The target is a bacterial reactive intermediate/imine deaminase.

Target sequence: MPLQSIQTDKAPAAIGPYSQGIAAGPLRFVSGQLGLDPATGKLVGEEFSDQVRQALQNLHRIVEAGGDSLRQVAAVDVFLTDIGKFAEFNEIYKEFFSGHRPARAVVEVSALPIGAQVEVKCIVYSETA

Starting binder: MTREELLEIVEARDFEPIIKDHLFTMLANLENAPLMGPEDRQIYADLIELIIEILIEWEEKNH

Predicted complex (target, then binder):
């Protein structure tokens, strides 16, 4: 399988033995991103909105490292520990994608690693592949 | 295609584990996402199917 890894110092190091994302032909699979500070690897803080902004920024940096832009994001999966915060998440999310509307699923989970409140992952369809 | 049919295809294909995990996650979310209306559910399902088709074509081209 001729998979290629996607890596950047502008996003937190991947949790585990593989990269922040992978490329499979025209598709990119971006690993789940938490609100971690890329420099420290720790949560940016306890505030939900700060974690959302950072998780989306981390996702963005990995998309760019794969050679793509946010307009090429085809699907997003969102994991919240508290679905009651969806409206707050959604305001930041809409601003982040600036009118682009990937297919999206949002689910509630009982916990995320290191006490994180949000995780986002995505699939990119690359026009340059 | 139905969710069950897509699951069977993903299980049978020799996709890399990280790709399988992502696709299985999407198929679970398709079933369980509480905020997804019927229209959005169909768009998401259609995209899963398209992604699987693209992967199959890419693998066949490279085998």

Every structure and binding effect described here was predicted by computer rather than measured.

The first candidate was E16R, at a binder loop residue that lay against the target's L3. The modelled interaction was essentially unchanged, and the starting design remained the running best. Arginine kept the same contact, which suggests that it relied on the side chain's carbon stem more than on its charge.

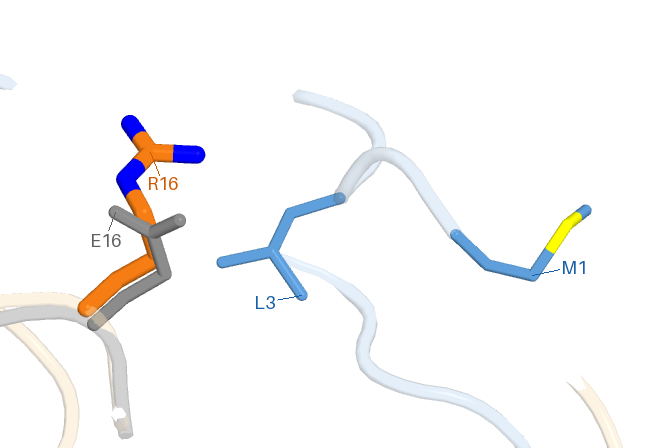
E16R beside the target's M1 and L3, with the old side chain gray, the new one orange and target residues blue. These views use one predicted model apiece and draw its polar contacts as dashes; the text follows the consensus of the predictions, so the two can differ.

N29V replaced an asparagine in the binder's second helix that hydrogen-bonded to the target's D77 and touched A105 and V107. The modelled interface deteriorated sharply. Valine kept the nonpolar contacts, and binder L35 reached the target's V106, but the hydrogen bond was gone. A carboxylate covered by a binder needs donors to replace the water it loses, and valine's side chain has none.

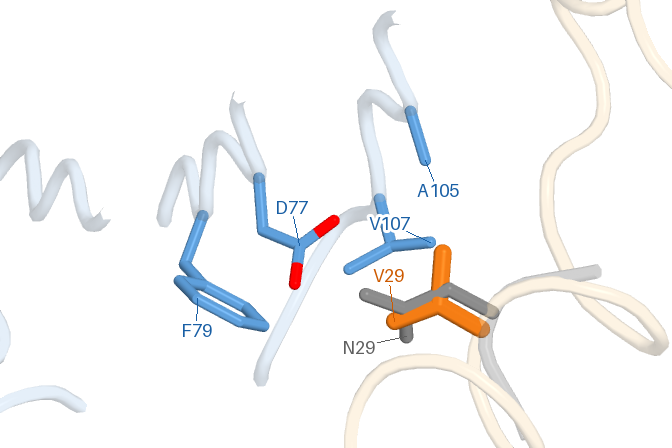
N29V with the target's D77, F79, A105 and V107.

Y44D changed a tyrosine in the binder's third helix that also hydrogen-bonded to the target's D77, while lying along strand residues A103, R104 and A105. The modelled interaction became far weaker. Aspartate only grazed A103 and R104, and binder residues 29, 35 and 47 each lost some contact. New polar links from binder D21 and H22 did not compensate, probably because both the ring's broad surface and its donor to D77 had gone.

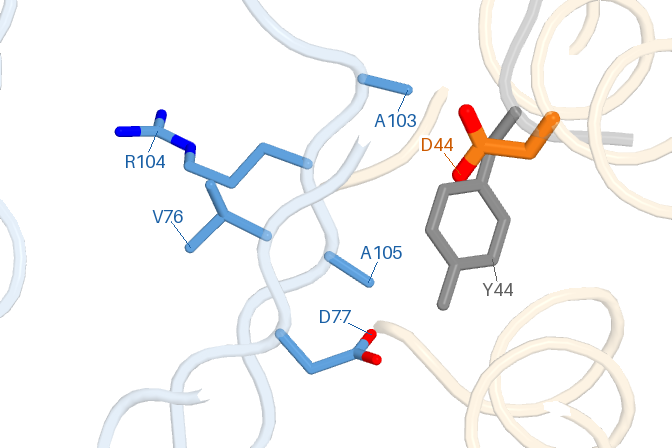
Y44D with the target's V76, D77, A103, R104 and A105.

L35V shortened a binder loop residue that rested on the target's I83 and F86. This weakened the modelled interaction. Valine retained both neighbours and added V106, while binder P34 met the target's I83 and V107 and binder D21 formed a salt bridge with the target's K121. These contacts do not explain the loss, though leucine's longer reach may fit the hydrophobic patch better.

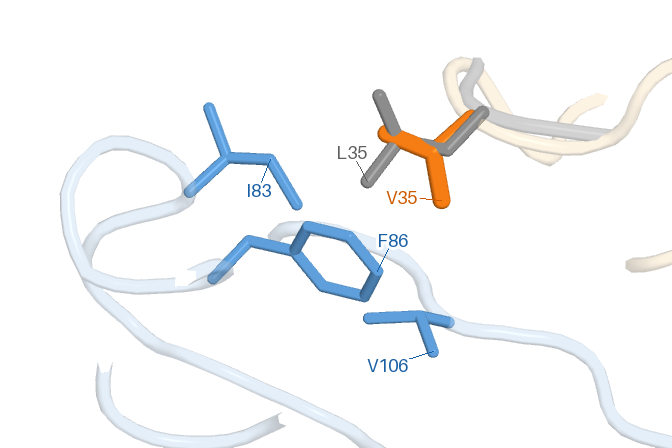
L35V with the target's I83, F86 and V106.

L47A trimmed a leucine in the binder's third helix that sat against the target's A74 and A75. The modelled interface improved, and this candidate became the running best. Alanine itself only brushed the target's A103, but binder I43 now reached that residue and binder W58 reached the target's P26. Removing bulk may have let the helix settle more comfortably against the target.

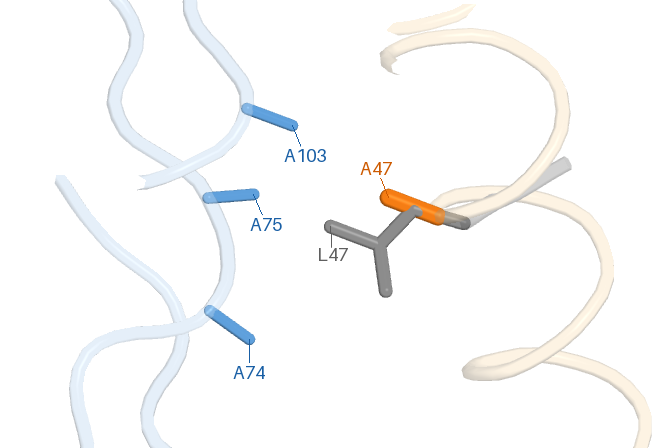
L47A with the target's A74, A75 and A103.

On that background, A33K altered a binder loop alanine in light contact with the target's A105, V106 and V107. The modelled interaction grew weaker, so the swap was dropped. Lysine made no lasting contact with the target. A long, charged side chain probably had little to gain beside this nonpolar stretch, and it may have disturbed the loop.

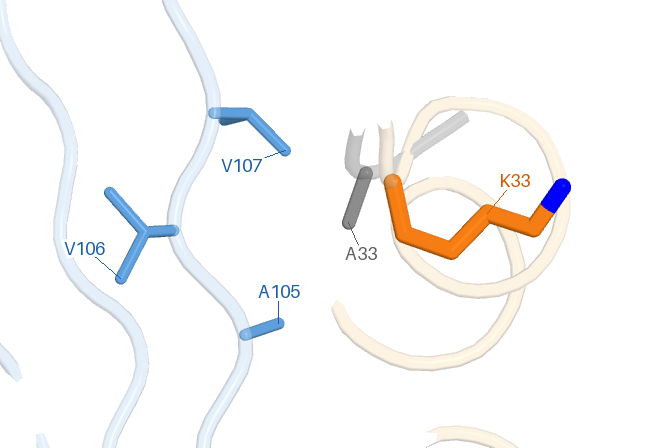
A33K with the target's A105, V106 and V107.

L50F enlarged a residue in the binder's third helix that had no consistent contact with the target. The modelled interface held level, and leucine stayed. Phenylalanine did reach the target's Y125, but the contact was perhaps too peripheral to matter.

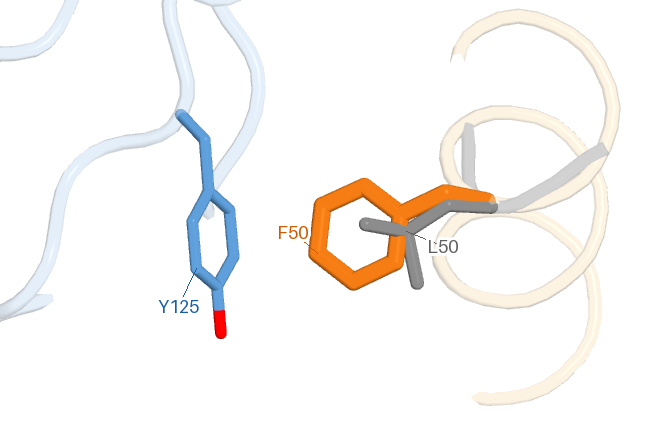
L50F with the target's Y125.

E16H returned to the binder glutamate beside the target's L3. There was no appreciable change in the modelled interaction, and the swap was not kept. Histidine touched L3 as glutamate and arginine had, consistent with a position that accepts varied chemistry.

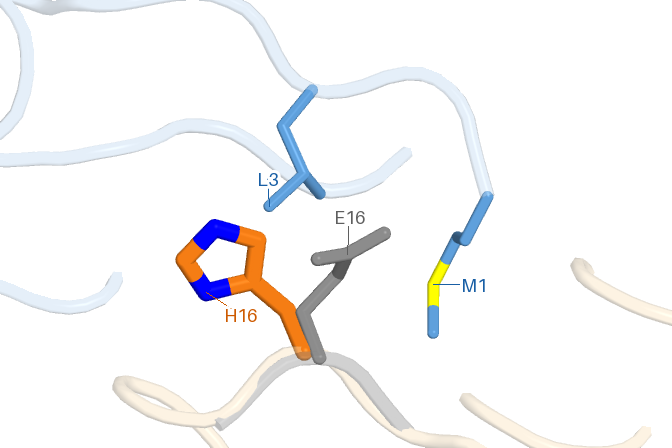
E16H with the target's M1 and L3.

W58Y exchanged a tryptophan late in the binder's third helix that contacted the target's M1, A24, G25 and P26. The modelled interaction got stronger, and the design carrying L47A/W58Y became the running best. Tyrosine gave up P26 but kept the others, and it both touched P2 and hydrogen-bonded to its backbone. Binder F15 and N62 also gained contact with the target's M1 and P2, respectively. A smaller ring with a polar tip seems to have suited the exposed backbone of the target's N-terminus.

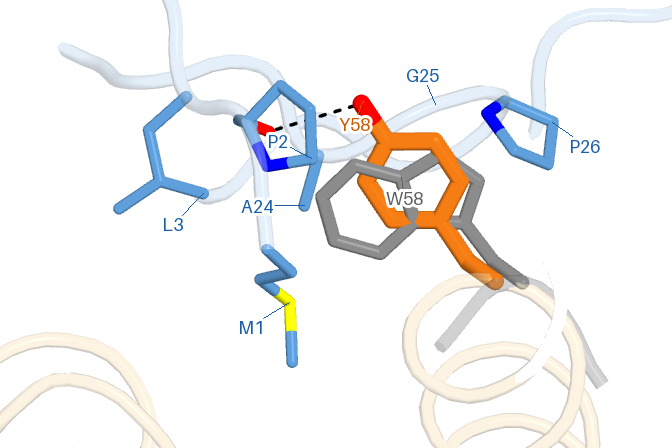
W58Y with the target's M1, P2, L3, A24, G25 and P26.

Y58F removed just the hydroxyl from that tyrosine, the group bonded to the backbone of the target's P2. The modelled interface deteriorated, and tyrosine was retained. Phenylalanine still met M1, A24 and G25 but lost P2 entirely. Binder F15 also left the target's M1, and a hydrogen bond from binder D21 to the target's Y18 disappeared. The comparison suggests that the hydroxyl, more than ring size alone, gave tyrosine its advantage.

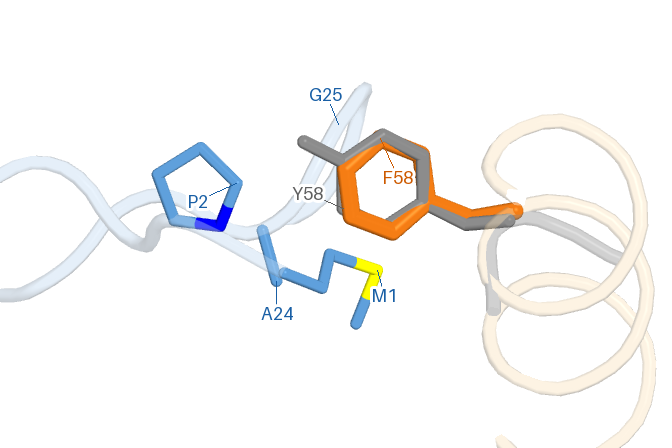
Y58F with the target's M1, P2, A24 and G25.

Y44E replaced the binder tyrosine that bonded to the target's D77 and covered A103 through A105. A large loss of strength followed in the modelled interaction. Glutamate found a hydrogen bond to the backbone of R104, but it put a negative charge close to D77. Repulsion probably added to the cost that both acidic swaps shared, the loss of the aromatic surface and the donor.

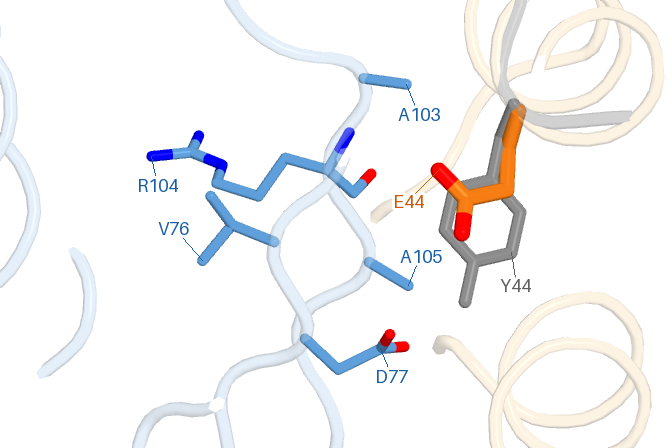
Y44E with the target's V76, D77, A103, R104 and A105.

E16H was tried again, now alongside L47A/W58Y, where the binder's glutamate still touched the target's L3. The modelled interface neither improved nor deteriorated, so glutamate stayed. Histidine contacted both L3 and the target's Y18, while binder D21 lost its bond to Y18. Either these changes offset each other or neither mattered much.

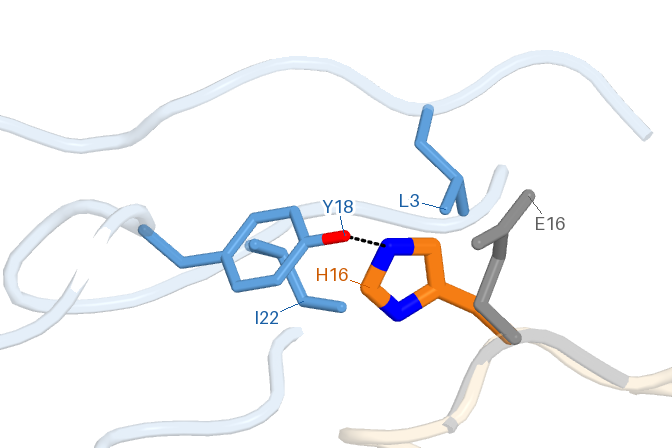
E16H with the target's L3, Y18 and I22.

I54T put a smaller, polar residue in the binder's third helix, where isoleucine met the target's P26, L27 and Y125. The modelled interaction stayed about as strong, and the running best stood. Threonine preserved all those contacts, suggesting that the site did not need isoleucine's full bulk. Binder I18 and D21 both parted from the target's Y18 with no evident net cost.

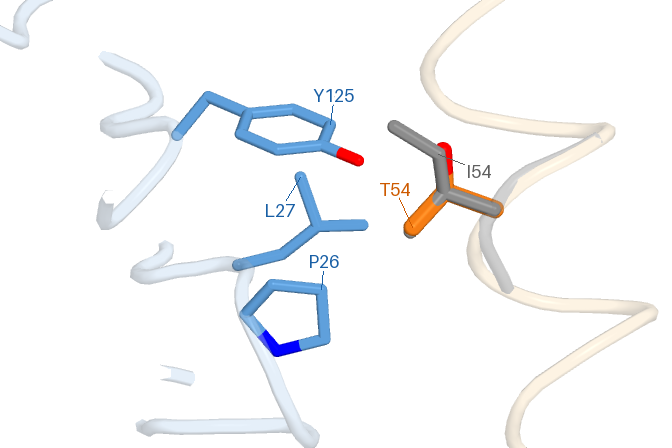
I54T with the target's P26, L27 and Y125.

I54L moved the branch point of the same binder side chain, which lay against the target's P26, L27 and Y125. This made little difference to the modelled interface, and isoleucine remained. Leucine kept L27 and Y125 but lost P26, so the position appeared tolerant of shape as well as polarity.

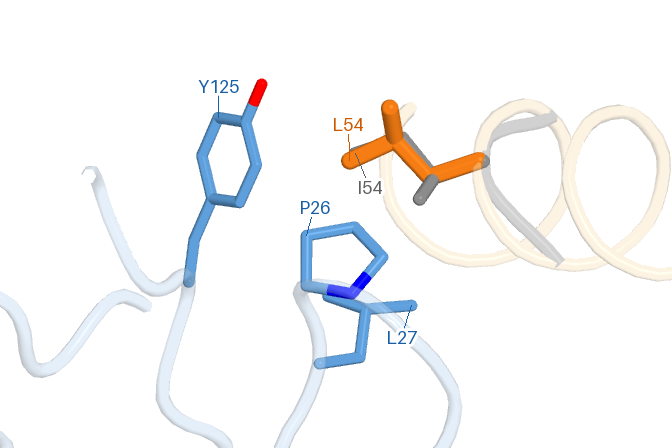
I54L with the target's P26, L27 and Y125.

A47G took the methyl group from the binder alanine that brushed the target's A103. The modelled interaction weakened, and alanine was kept. Glycine had no persistent target contact, and binder I18 and D21 left the target's Y18, though that had been tolerated with I54T. Alanine probably struck a balance, being less bulky than leucine while supporting the helix better than flexible glycine.

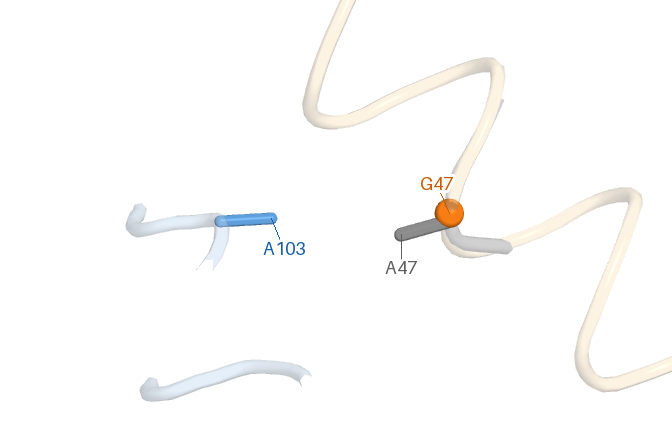
A47G with the target's A103.

L55M changed a leucine in the binder's third helix that sat on the target's L27 and F29. The modelled interface got worse. Methionine kept both contacts and added A24, but binder F15 lost the target's M1, and binder I18 and D21 again lost the target's Y18. The longer, more flexible side chain may have fitted less snugly and shifted its neighbours.

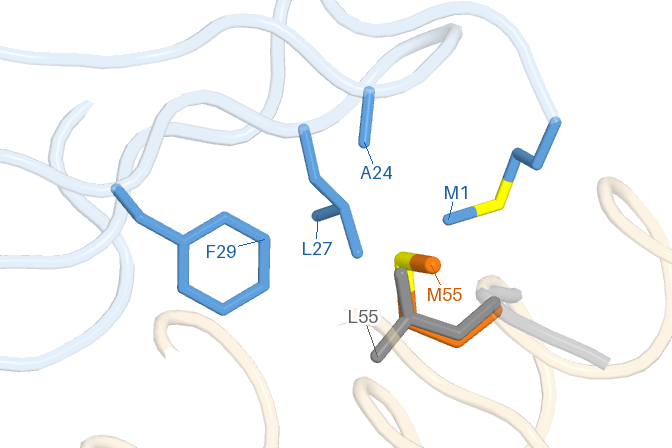
L55M with the target's M1, A24, L27 and F29.

N29T replaced the binder asparagine that, in the running best, bonded to the target's D77 and touched V107. The modelled interaction got much weaker. Threonine kept V107 but made no bond to D77, despite its hydroxyl. Like valine, it is short and branches next to the backbone, so it probably lacked the reach and geometry of asparagine's amide.

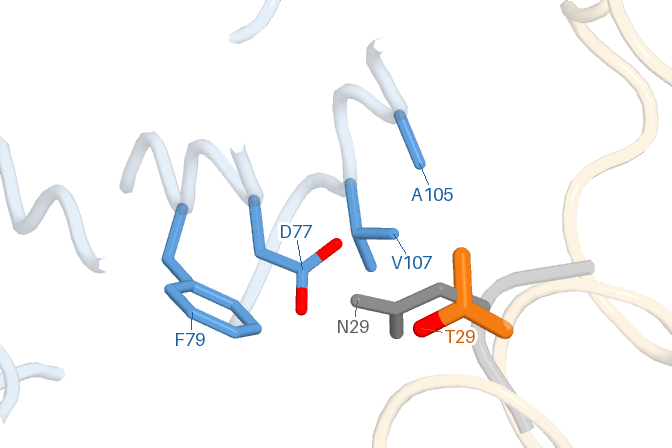
N29T with the target's D77, F79, A105 and V107.

The best design overall was the starting binder with L47A/W58Y. Its modelled interaction was stronger than that of the start, and its interface was predicted with confidence.

Final binder: MTREELLEIVEARDFEPIIKDHLFTMLANLENAPLMGPEDRQIYADAIELIIEILIEYEEKNH

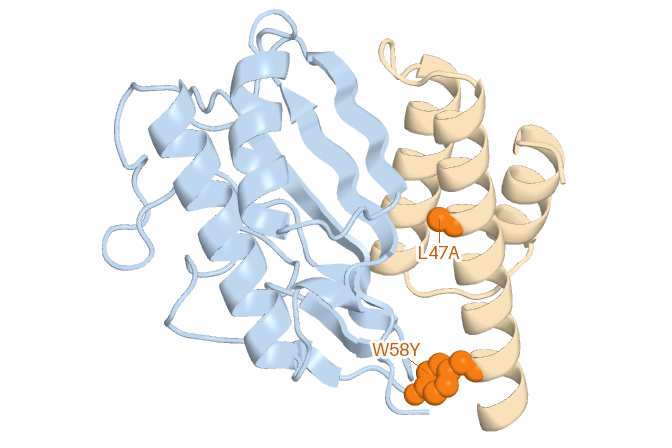
The final complex, with the target pale blue, the binder pale orange and the side chains that differ from the start as orange spheres.

The predictions favor, above all, a binder that supplies hydrogen-bond donors to the target's D77. Binder N29 and Y44 did this, with the tyrosine ring also covering the target's A103 through A105. The largest modelled losses came from short, branched residues at 29 and acidic residues at 44.

Around that polar centre, the predictions favor side chains of well-matched size: leucine at binder 35 against the target's I83 and F86, leucine at 55 against the target's L27 and F29, and alanine at 47 in preference to leucine or glycine. At binder 58 they favor tyrosine, whose hydroxyl reached the backbone of the target's P2, over tryptophan or phenylalanine. Alanine at binder 33 was preferable to lysine.

Binder I18, I19, H22, T25, M36, I43 and I51 also lined the modelled interface, but they were never varied, so their preferences remain unknown. Positions 16, 50 and 54 tolerated the swaps tried without a predicted gain. Extra contacts alone were a poor guide, since valine at 35 and methionine at 55 each touched more of the target yet weakened the modelled interaction.